User: What surface does this minibinder cover on its target, an FprA family A-type flavoprotein from the TACK group?

Target: MVFMRNVVVLYDSVTGNTAKIAESIVNGLKRGGNVNVILKKVDEKFSLRILNDADLIVLGSPARYANVTPGMHTLITAILEAIELGIINLKGKLFAFFGSYGWDGGIALEKVFNKYAKLMGLKVLLPGFLITETPSENDLKLAEEFGLKLASLLK

Starting binder: MKKGGGGKGKDKKTLKELEKEEQMLMKRLEALFTALYQVVAKLEEVKNSDDGDEEEEEELEYKIGVILIQIKVAKKELKEVREEMKEV

Predicted starting complex, target first:
Amino acid sequence: MVFMRNVVVLYDSVTGNTAKIAESIVNGLKRGGNVNVILKKVDEKFSLRILNDADLIVLGSPARYANVTPGMHTLITAILEAIELGIINLKGKLFAFFGSYGWDGGIALEKVFNKYAKLMGLKVLLPGFLITETPSENDLKLAEEFGLKLASLLK
Amino acid sequence: MKKGGGGKGKDKKTLKELEKEEQMLMKRLEALFTALYQVVAKLEEVKNSDDGDEEEEEELEYKIGVILIQIKVAKKELKEVREEMKEV
Repeated sequence: MVFMRNVVVLYDSVTGNTAKIAESIVNGLKRGGNVNVILKKVDEKFSLRILNDADLIVLGSPARYANVTPGMHTLITAILEAIELGIINLKGKLFAFFGSYGWDGGIALEKVFNKYAKLMGLKVLLPGFLITETPSENDLKLAEEFGLKLASLLK
Repeated sequence: MKKGGGGKGKDKKTLKELEKEEQMLMKRLEALFTALYQVVAKLEEVKNSDDGDEEEEEELEYKIGVILIQIKVAKKELKEVREEMKEV
């Protein structure tokens, strides 16, 4: 018997770079099999309640001033507020993250996503998938492999 | 006749009525949180656009302010409902 796992991928993207990474990760997740994937950009319409049914939550953002974008930051704040108010409960769910950065934002993204995961009660599966600037064809191939790896860890 | 614990008007709400109010407020807060992060993400997009639409930026900033006030009010109402539920 094979269980289907629910994966929610939420991302913000300013120039399209993070969106390309997100799509490649989702392709990898789907190729790994036995997953249902919801992919949403932060400004799309969706309910925070989709997180309640997730087995894996994946967040993605480019770096902005040693942090995530304002849109992703506001989403994370909304999630934390919803947890505090009892609207959602994410404790113990699995977490992964990805992003793009310019000069030296990669360490900052790793730190802030790990901090946010802790605050949300999430368990981080892997180091973040973080690339510099515009993703190359090889970067997108590696993003797909990252998604495939995530699917294998859900089994 | 005087009613115990914070009554409003003549009729005291039942626990079932308060639970319905609580659920409505929680759904309202979820919708407001969703609107907030969506508008913030849109504002960033407009700010990084070459078009530089200052009027759209001002409208989005105003909308964010309104949403924040609505969240504050809804959170206060939820707190009050939950306090009243403790006294039923």

Model: The binder's first helix lies across a largely nonpolar target patch that includes Val42, Leu48, Thr74, Leu75 and Ala78, bordered by charged residues such as Asp12, Asp43, Arg49 and Glu81. Its second helix reaches target Glu81 and Leu85. All structures and binding effects here are computed, and none is measured.

User: Is a mutant with Gln38→Met, Glu44→Ala and Arg82→His worse at binding than the starting design?

Model: Yes, it is predicted to be far worse. Binder Gln38 and Arg82 originally hydrogen-bond to the target backbone at Glu44 and Leu85, while binder Glu44 rests against target Val14, Thr69 and Pro70. The mutant cannot be placed reliably, so its contacts are unknown and no single substitution can be blamed.

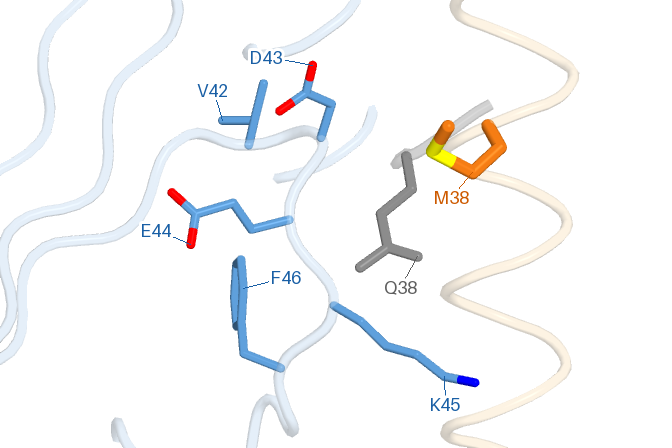
Gln38→Met near target Asp43 and Glu44, with the old side chain gray, the new one orange and target residues blue. Throughout, dashed lines are the polar contacts of just the one model drawn; only those that persist from model to model count as bonds in the text.

User: Do Glu30→Asp, Leu36→Ile and Gln38→Leu strengthen binding?

Model: No, predicted binding gets weaker. Asp30 keeps the hydrogen bond to target Ser47 and adds one to the Leu48 backbone, but loses the Arg49 salt bridge. Ile36 still meets target Thr74, while nonpolar Leu38 gives up the bond to the target's Glu44 backbone. Either loss might matter.

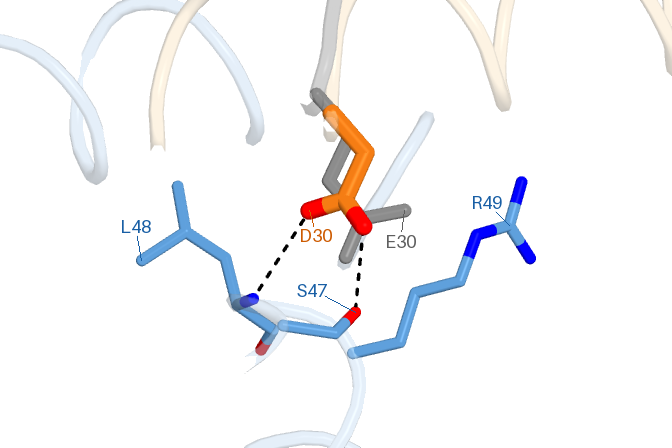
Glu30→Asp beside target Ser47, Leu48 and Arg49.

User: I need a binder at least as good as the running best. Does Tyr37→Ile clear that bar?

Model: Yes, it is predicted to surpass it, and becomes the running best. Isoleucine retains target Val42, Thr74, Leu75 and Ala78 but lets go of Phe46 and Leu48. Binder Phe33 now reaches that leucine, and binder Thr34 bonds to the Phe46 backbone. A smaller nonpolar side chain probably lets the helix settle better.

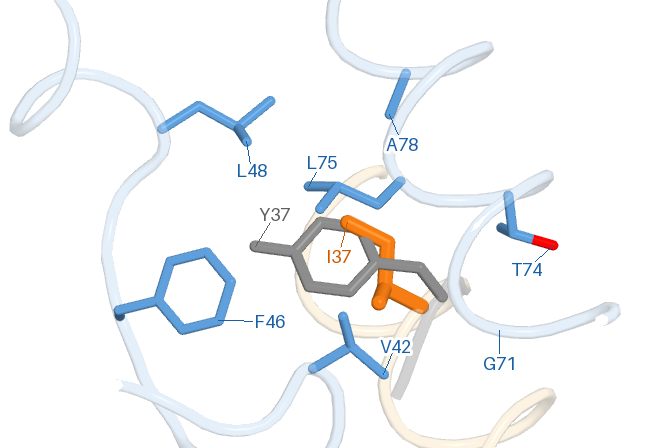
Tyr37→Ile among target Val42, Thr74, Leu75 and Ala78.

User: Is the mutant with Phe33→Tyr, Asn48→Gln and Lys76→Ala worse than the running best?

Model: Yes, it is modelled as worse. Tyr33 gains a hydrogen bond to target Glu81 but loses touch with Leu48 and Ala82. Binder position 48 stays against target Val14, and position 76, on the second helix, has no lasting contact either way.

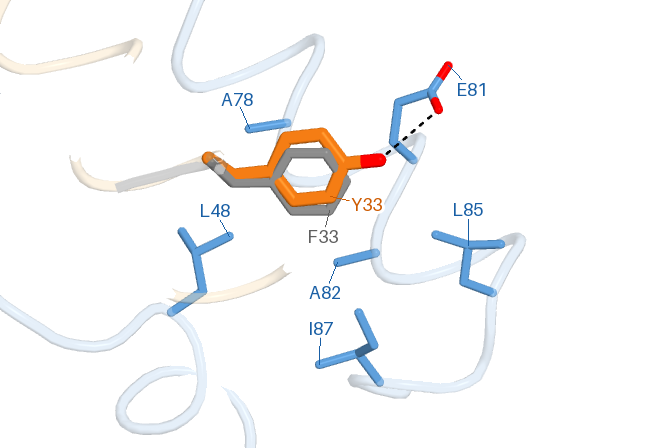
Phe33→Tyr near target Leu48, Glu81 and Ala82.

User: Does Phe33→Tyr alone strengthen binding?

Model: No, predicted binding stays about the same, so Phe33 remains. The bond to target Glu81 may offset the lost nonpolar contacts. The previous setback therefore seems to involve the other substitutions or their combination.

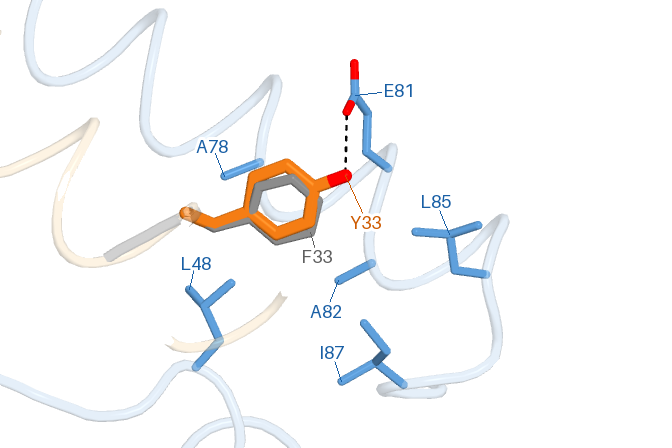
Phe33→Tyr among target Ala78, Glu81 and Leu85.

User: Does Glu30→Tyr at least match the running best?

Model: No, it is predicted to fall far short. The ring trades the target Ser47 bond and Arg49 salt bridge for contacts with Leu48, Asn52, Ile87 and Ile88. Meanwhile binder Phe33 loses target Leu85 and binder Ile37 loses Ala78, suggesting that the bulk disturbs the central packing.

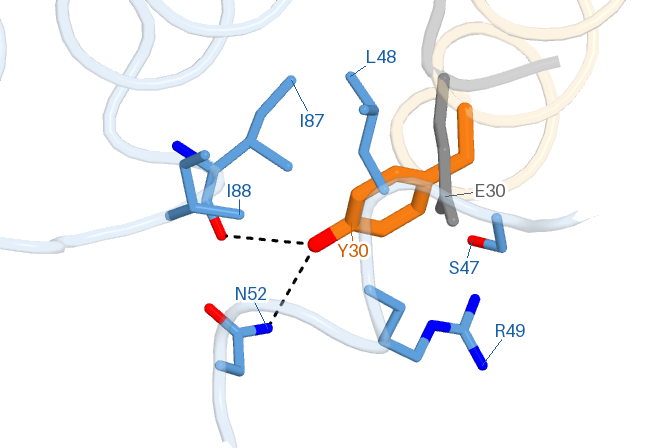
Glu30→Tyr near target Arg49, Asn52, Ile87 and Ile88.

User: Is the Glu30→Gly mutant worse?

Model: No, the two are predicted to be comparable, and Glu30 stays. Glycine only grazes target Ile87, giving up both Ser47 and Arg49. Those polar contacts look dispensable, which points to size as tyrosine's problem.

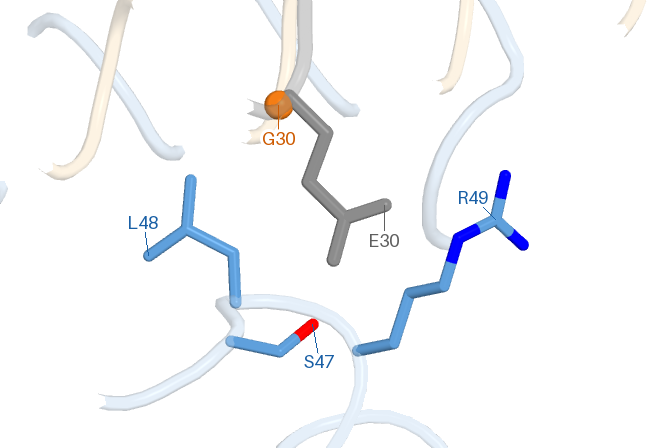
Glu30→Gly beside target Ser47 and Arg49.

User: Does Leu78→Ala strengthen binding?

Model: No, expected binding is about the same, and the running best stands. This second-helix leucine merely brushes target Leu85, so alanine has little to lose. Bonds from binder Glu30 and Gln38 also disappear without evident cost.

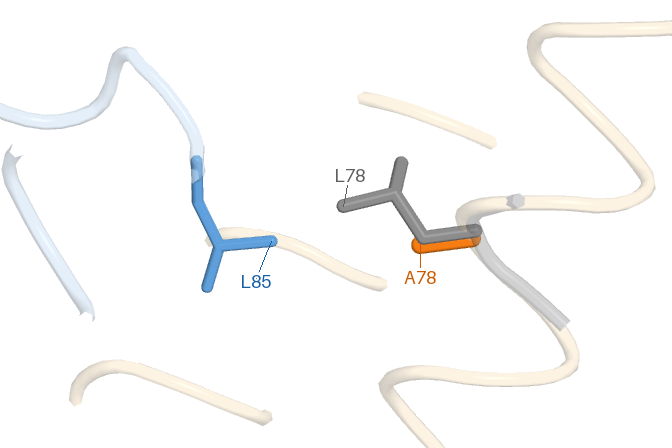
Leu78→Ala near target Leu85.

User: Does Leu36→Gln keep up with the running best?

Model: Yes, it matches it in the prediction, without replacing it. Both side chains lie against target Thr74, whose small, partly polar side chain can plausibly accommodate either neighbor.

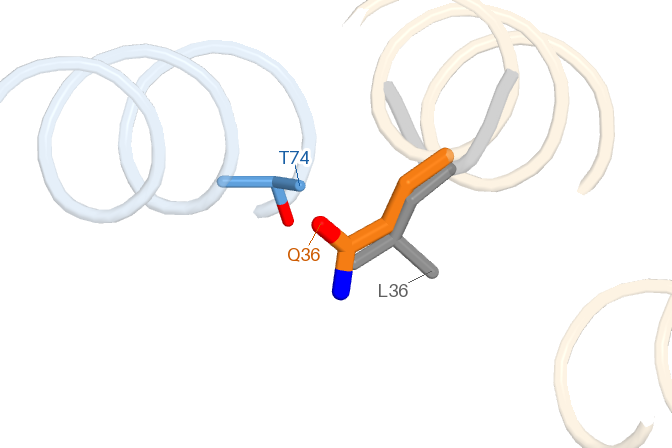
Leu36→Gln beside target Thr74.

User: Is the Asn48→Asp mutant worse?

Model: No, its computed binding is comparable, and Asn48 is kept. The similarly shaped aspartate still touches target Val14, and its charge appears to matter little at this end of the helix.

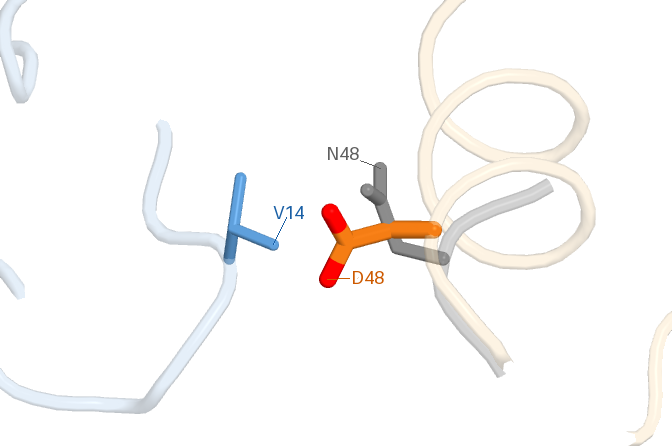
Asn48→Asp beside target Val14.

User: Does Phe33→Trp strengthen binding?

Model: Yes, it is predicted to, making this the running best. Tryptophan keeps target Leu48, Ala78, Glu81, Ala82 and Leu85, adds Ile87 and hydrogen-bonds to Glu81. Gaining that bond while preserving the ring's nonpolar contacts may explain the improvement, although binder Thr34 and Gln38 lose their bonds to the target backbone.

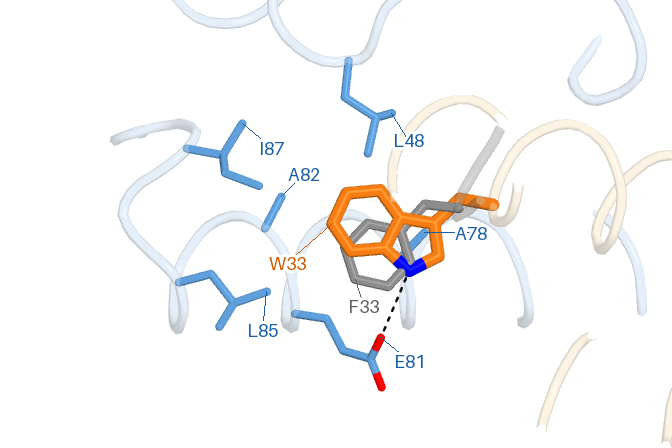
Phe33→Trp among target Leu48, Glu81, Leu85 and Ile87.

User: Does a mutant with Ala41→Arg, Glu44→His and Ile71→Arg reach the level of the running best?

Model: No, it falls far short in the prediction. Where Ala41 simply touches target Asp43, arginine forms salt bridges with Asp12 and Asp43 but approaches the positive Lys41. Arg71 turns a faint contact with target Glu81 into a salt bridge. His44 loses the bridge that binder Glu44 makes to target Arg64 in the running best. That loss, crowding or repulsion could outweigh the new charge pairs.

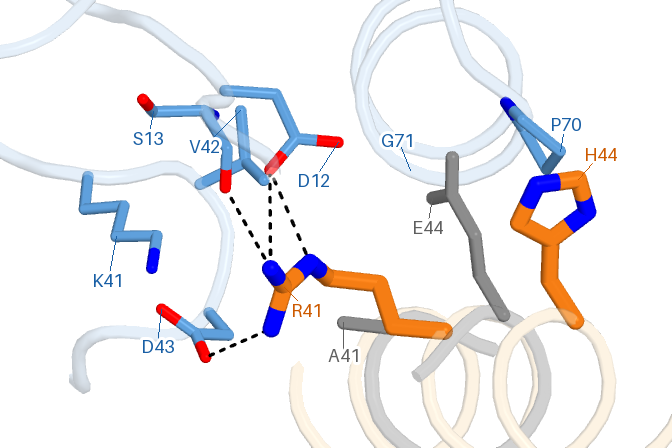
Ala41→Arg and Glu44→His near target Asp12, Lys41, Asp43 and Pro70.

User: Is the Arg82→Lys mutant worse?

Model: No, it is predicted to be comparable, and Arg82 stays. Lysine loses the hydrogen bond to the target's Leu85 backbone and hardly reaches that residue, so this peripheral bond seems to contribute little.

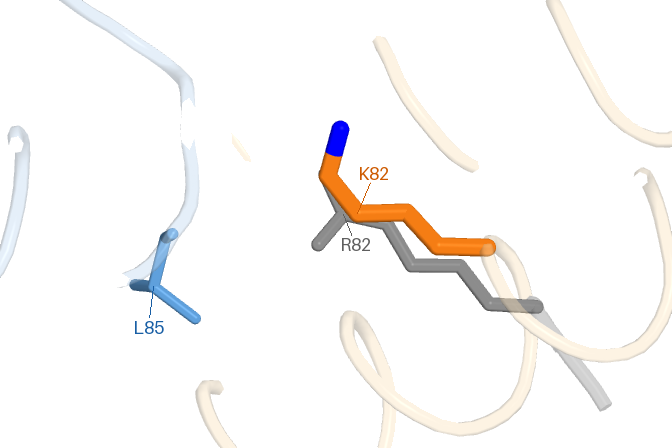
Arg82→Lys beside target Leu85.

User: Does Glu44→Asp strengthen binding?

Model: Yes, modelled binding strengthens, and Asp44 is carried forward. Both acids form a salt bridge with target Arg64, touch Pro70 and sit near the like-charged Asp12. The contacts do not explain the gain, though a shorter side chain may hold the bridge with less flexibility to lose.

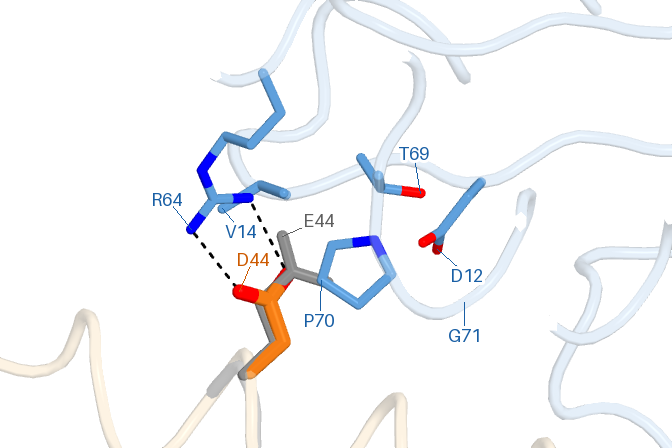
Glu44→Asp near target Asp12, Arg64 and Pro70.

User: Do Gln23→Gly, Ile37→Val and Val40→Met give a binder at least as good?

Model: No, it is expected to fall short. Gly23 loses a marginal contact with target Arg49, Val37 keeps isoleucine's partners and adds Gly71, and position 40 shifts from target Pro70 to Thr74. Glycine may weaken the helix, or the packing may fit less snugly, but the effects cannot be separated.

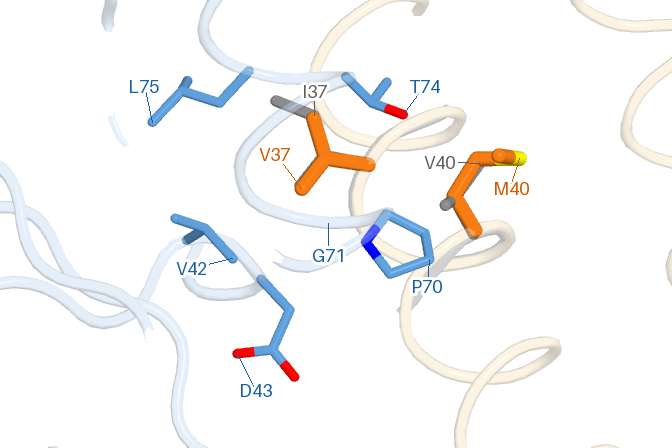
Ile37→Val and Val40→Met near target Val42, Pro70, Gly71 and Thr74.

User: Is the mutant with Glu30→Asp, Trp33→Tyr and Asn48→Gln worse than the running best?

Model: No, it is predicted to be better, and is carried forward. Asp30 keeps target Ser47 and exchanges the Arg49 salt bridge for a bond to the Leu48 backbone. Tyr33 retains target Leu48 and the Glu81 bond while releasing Ala82 and Ile87. Gln48 touches target Val14, whereas Asn48 in the previous running best bonds to Arg64. Binder Thr34 also regains the target's Phe46 backbone. Each of these residues appears in an earlier, weaker mutant, so context probably matters and none earns individual credit.

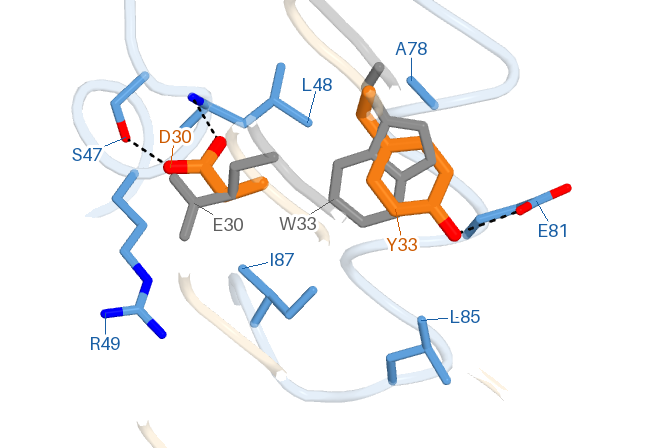
Trp33→Tyr and Glu30→Asp near target Ser47, Leu48, Glu81 and Leu85.

User: Which design is best overall?

Model: That last mutant, with a confidently modelled interface and far better predicted binding than the start. It carries Glu30→Asp, Phe33→Tyr, Tyr37→Ile, Glu44→Asp and Asn48→Gln.

Final binder: MKKGGGGKGKDKKTLKELEKEEQMLMKRLDALYTALIQVVAKLDEVKQSDDGDEEEEEELEYKIGVILIQIKVAKKELKEVREEMKEV

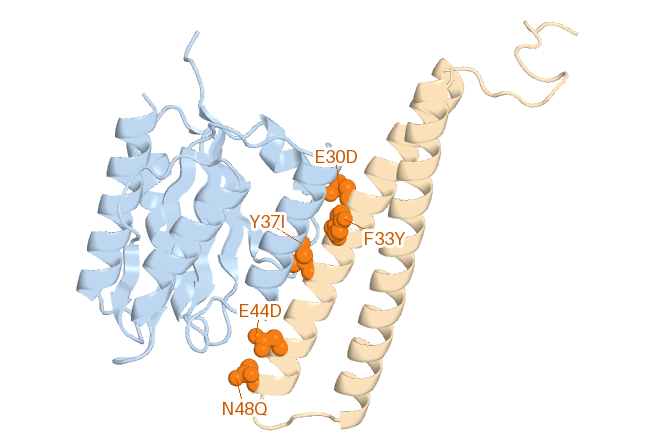
The final complex, with the target pale blue, the binder pale orange and side chains that differ from the start as orange spheres.

User: What does this target want from a binder?

Model: The predictions favor an interface carried by the first helix. Binder position 37 suits isoleucine against target Val42, Thr74 and Leu75. Position 33 suits an aromatic ring that covers target Leu48, Ala78 and Leu85 and bonds to Glu81: tryptophan, or tyrosine in the final combination. Position 44 suits a short acid facing target Arg64, and position 30 a modest side chain such as aspartate. Binder positions 36, 48, 78 and 82 tolerate the single substitutions tried.

The predictions argue against bulky tyrosine at 30 or 37, and against adding salt bridges without regard to fit. Replacing binder Gln38, Val40 or Ala41 also calls for caution, though those positions change only alongside others, in mutants with weaker predicted binding.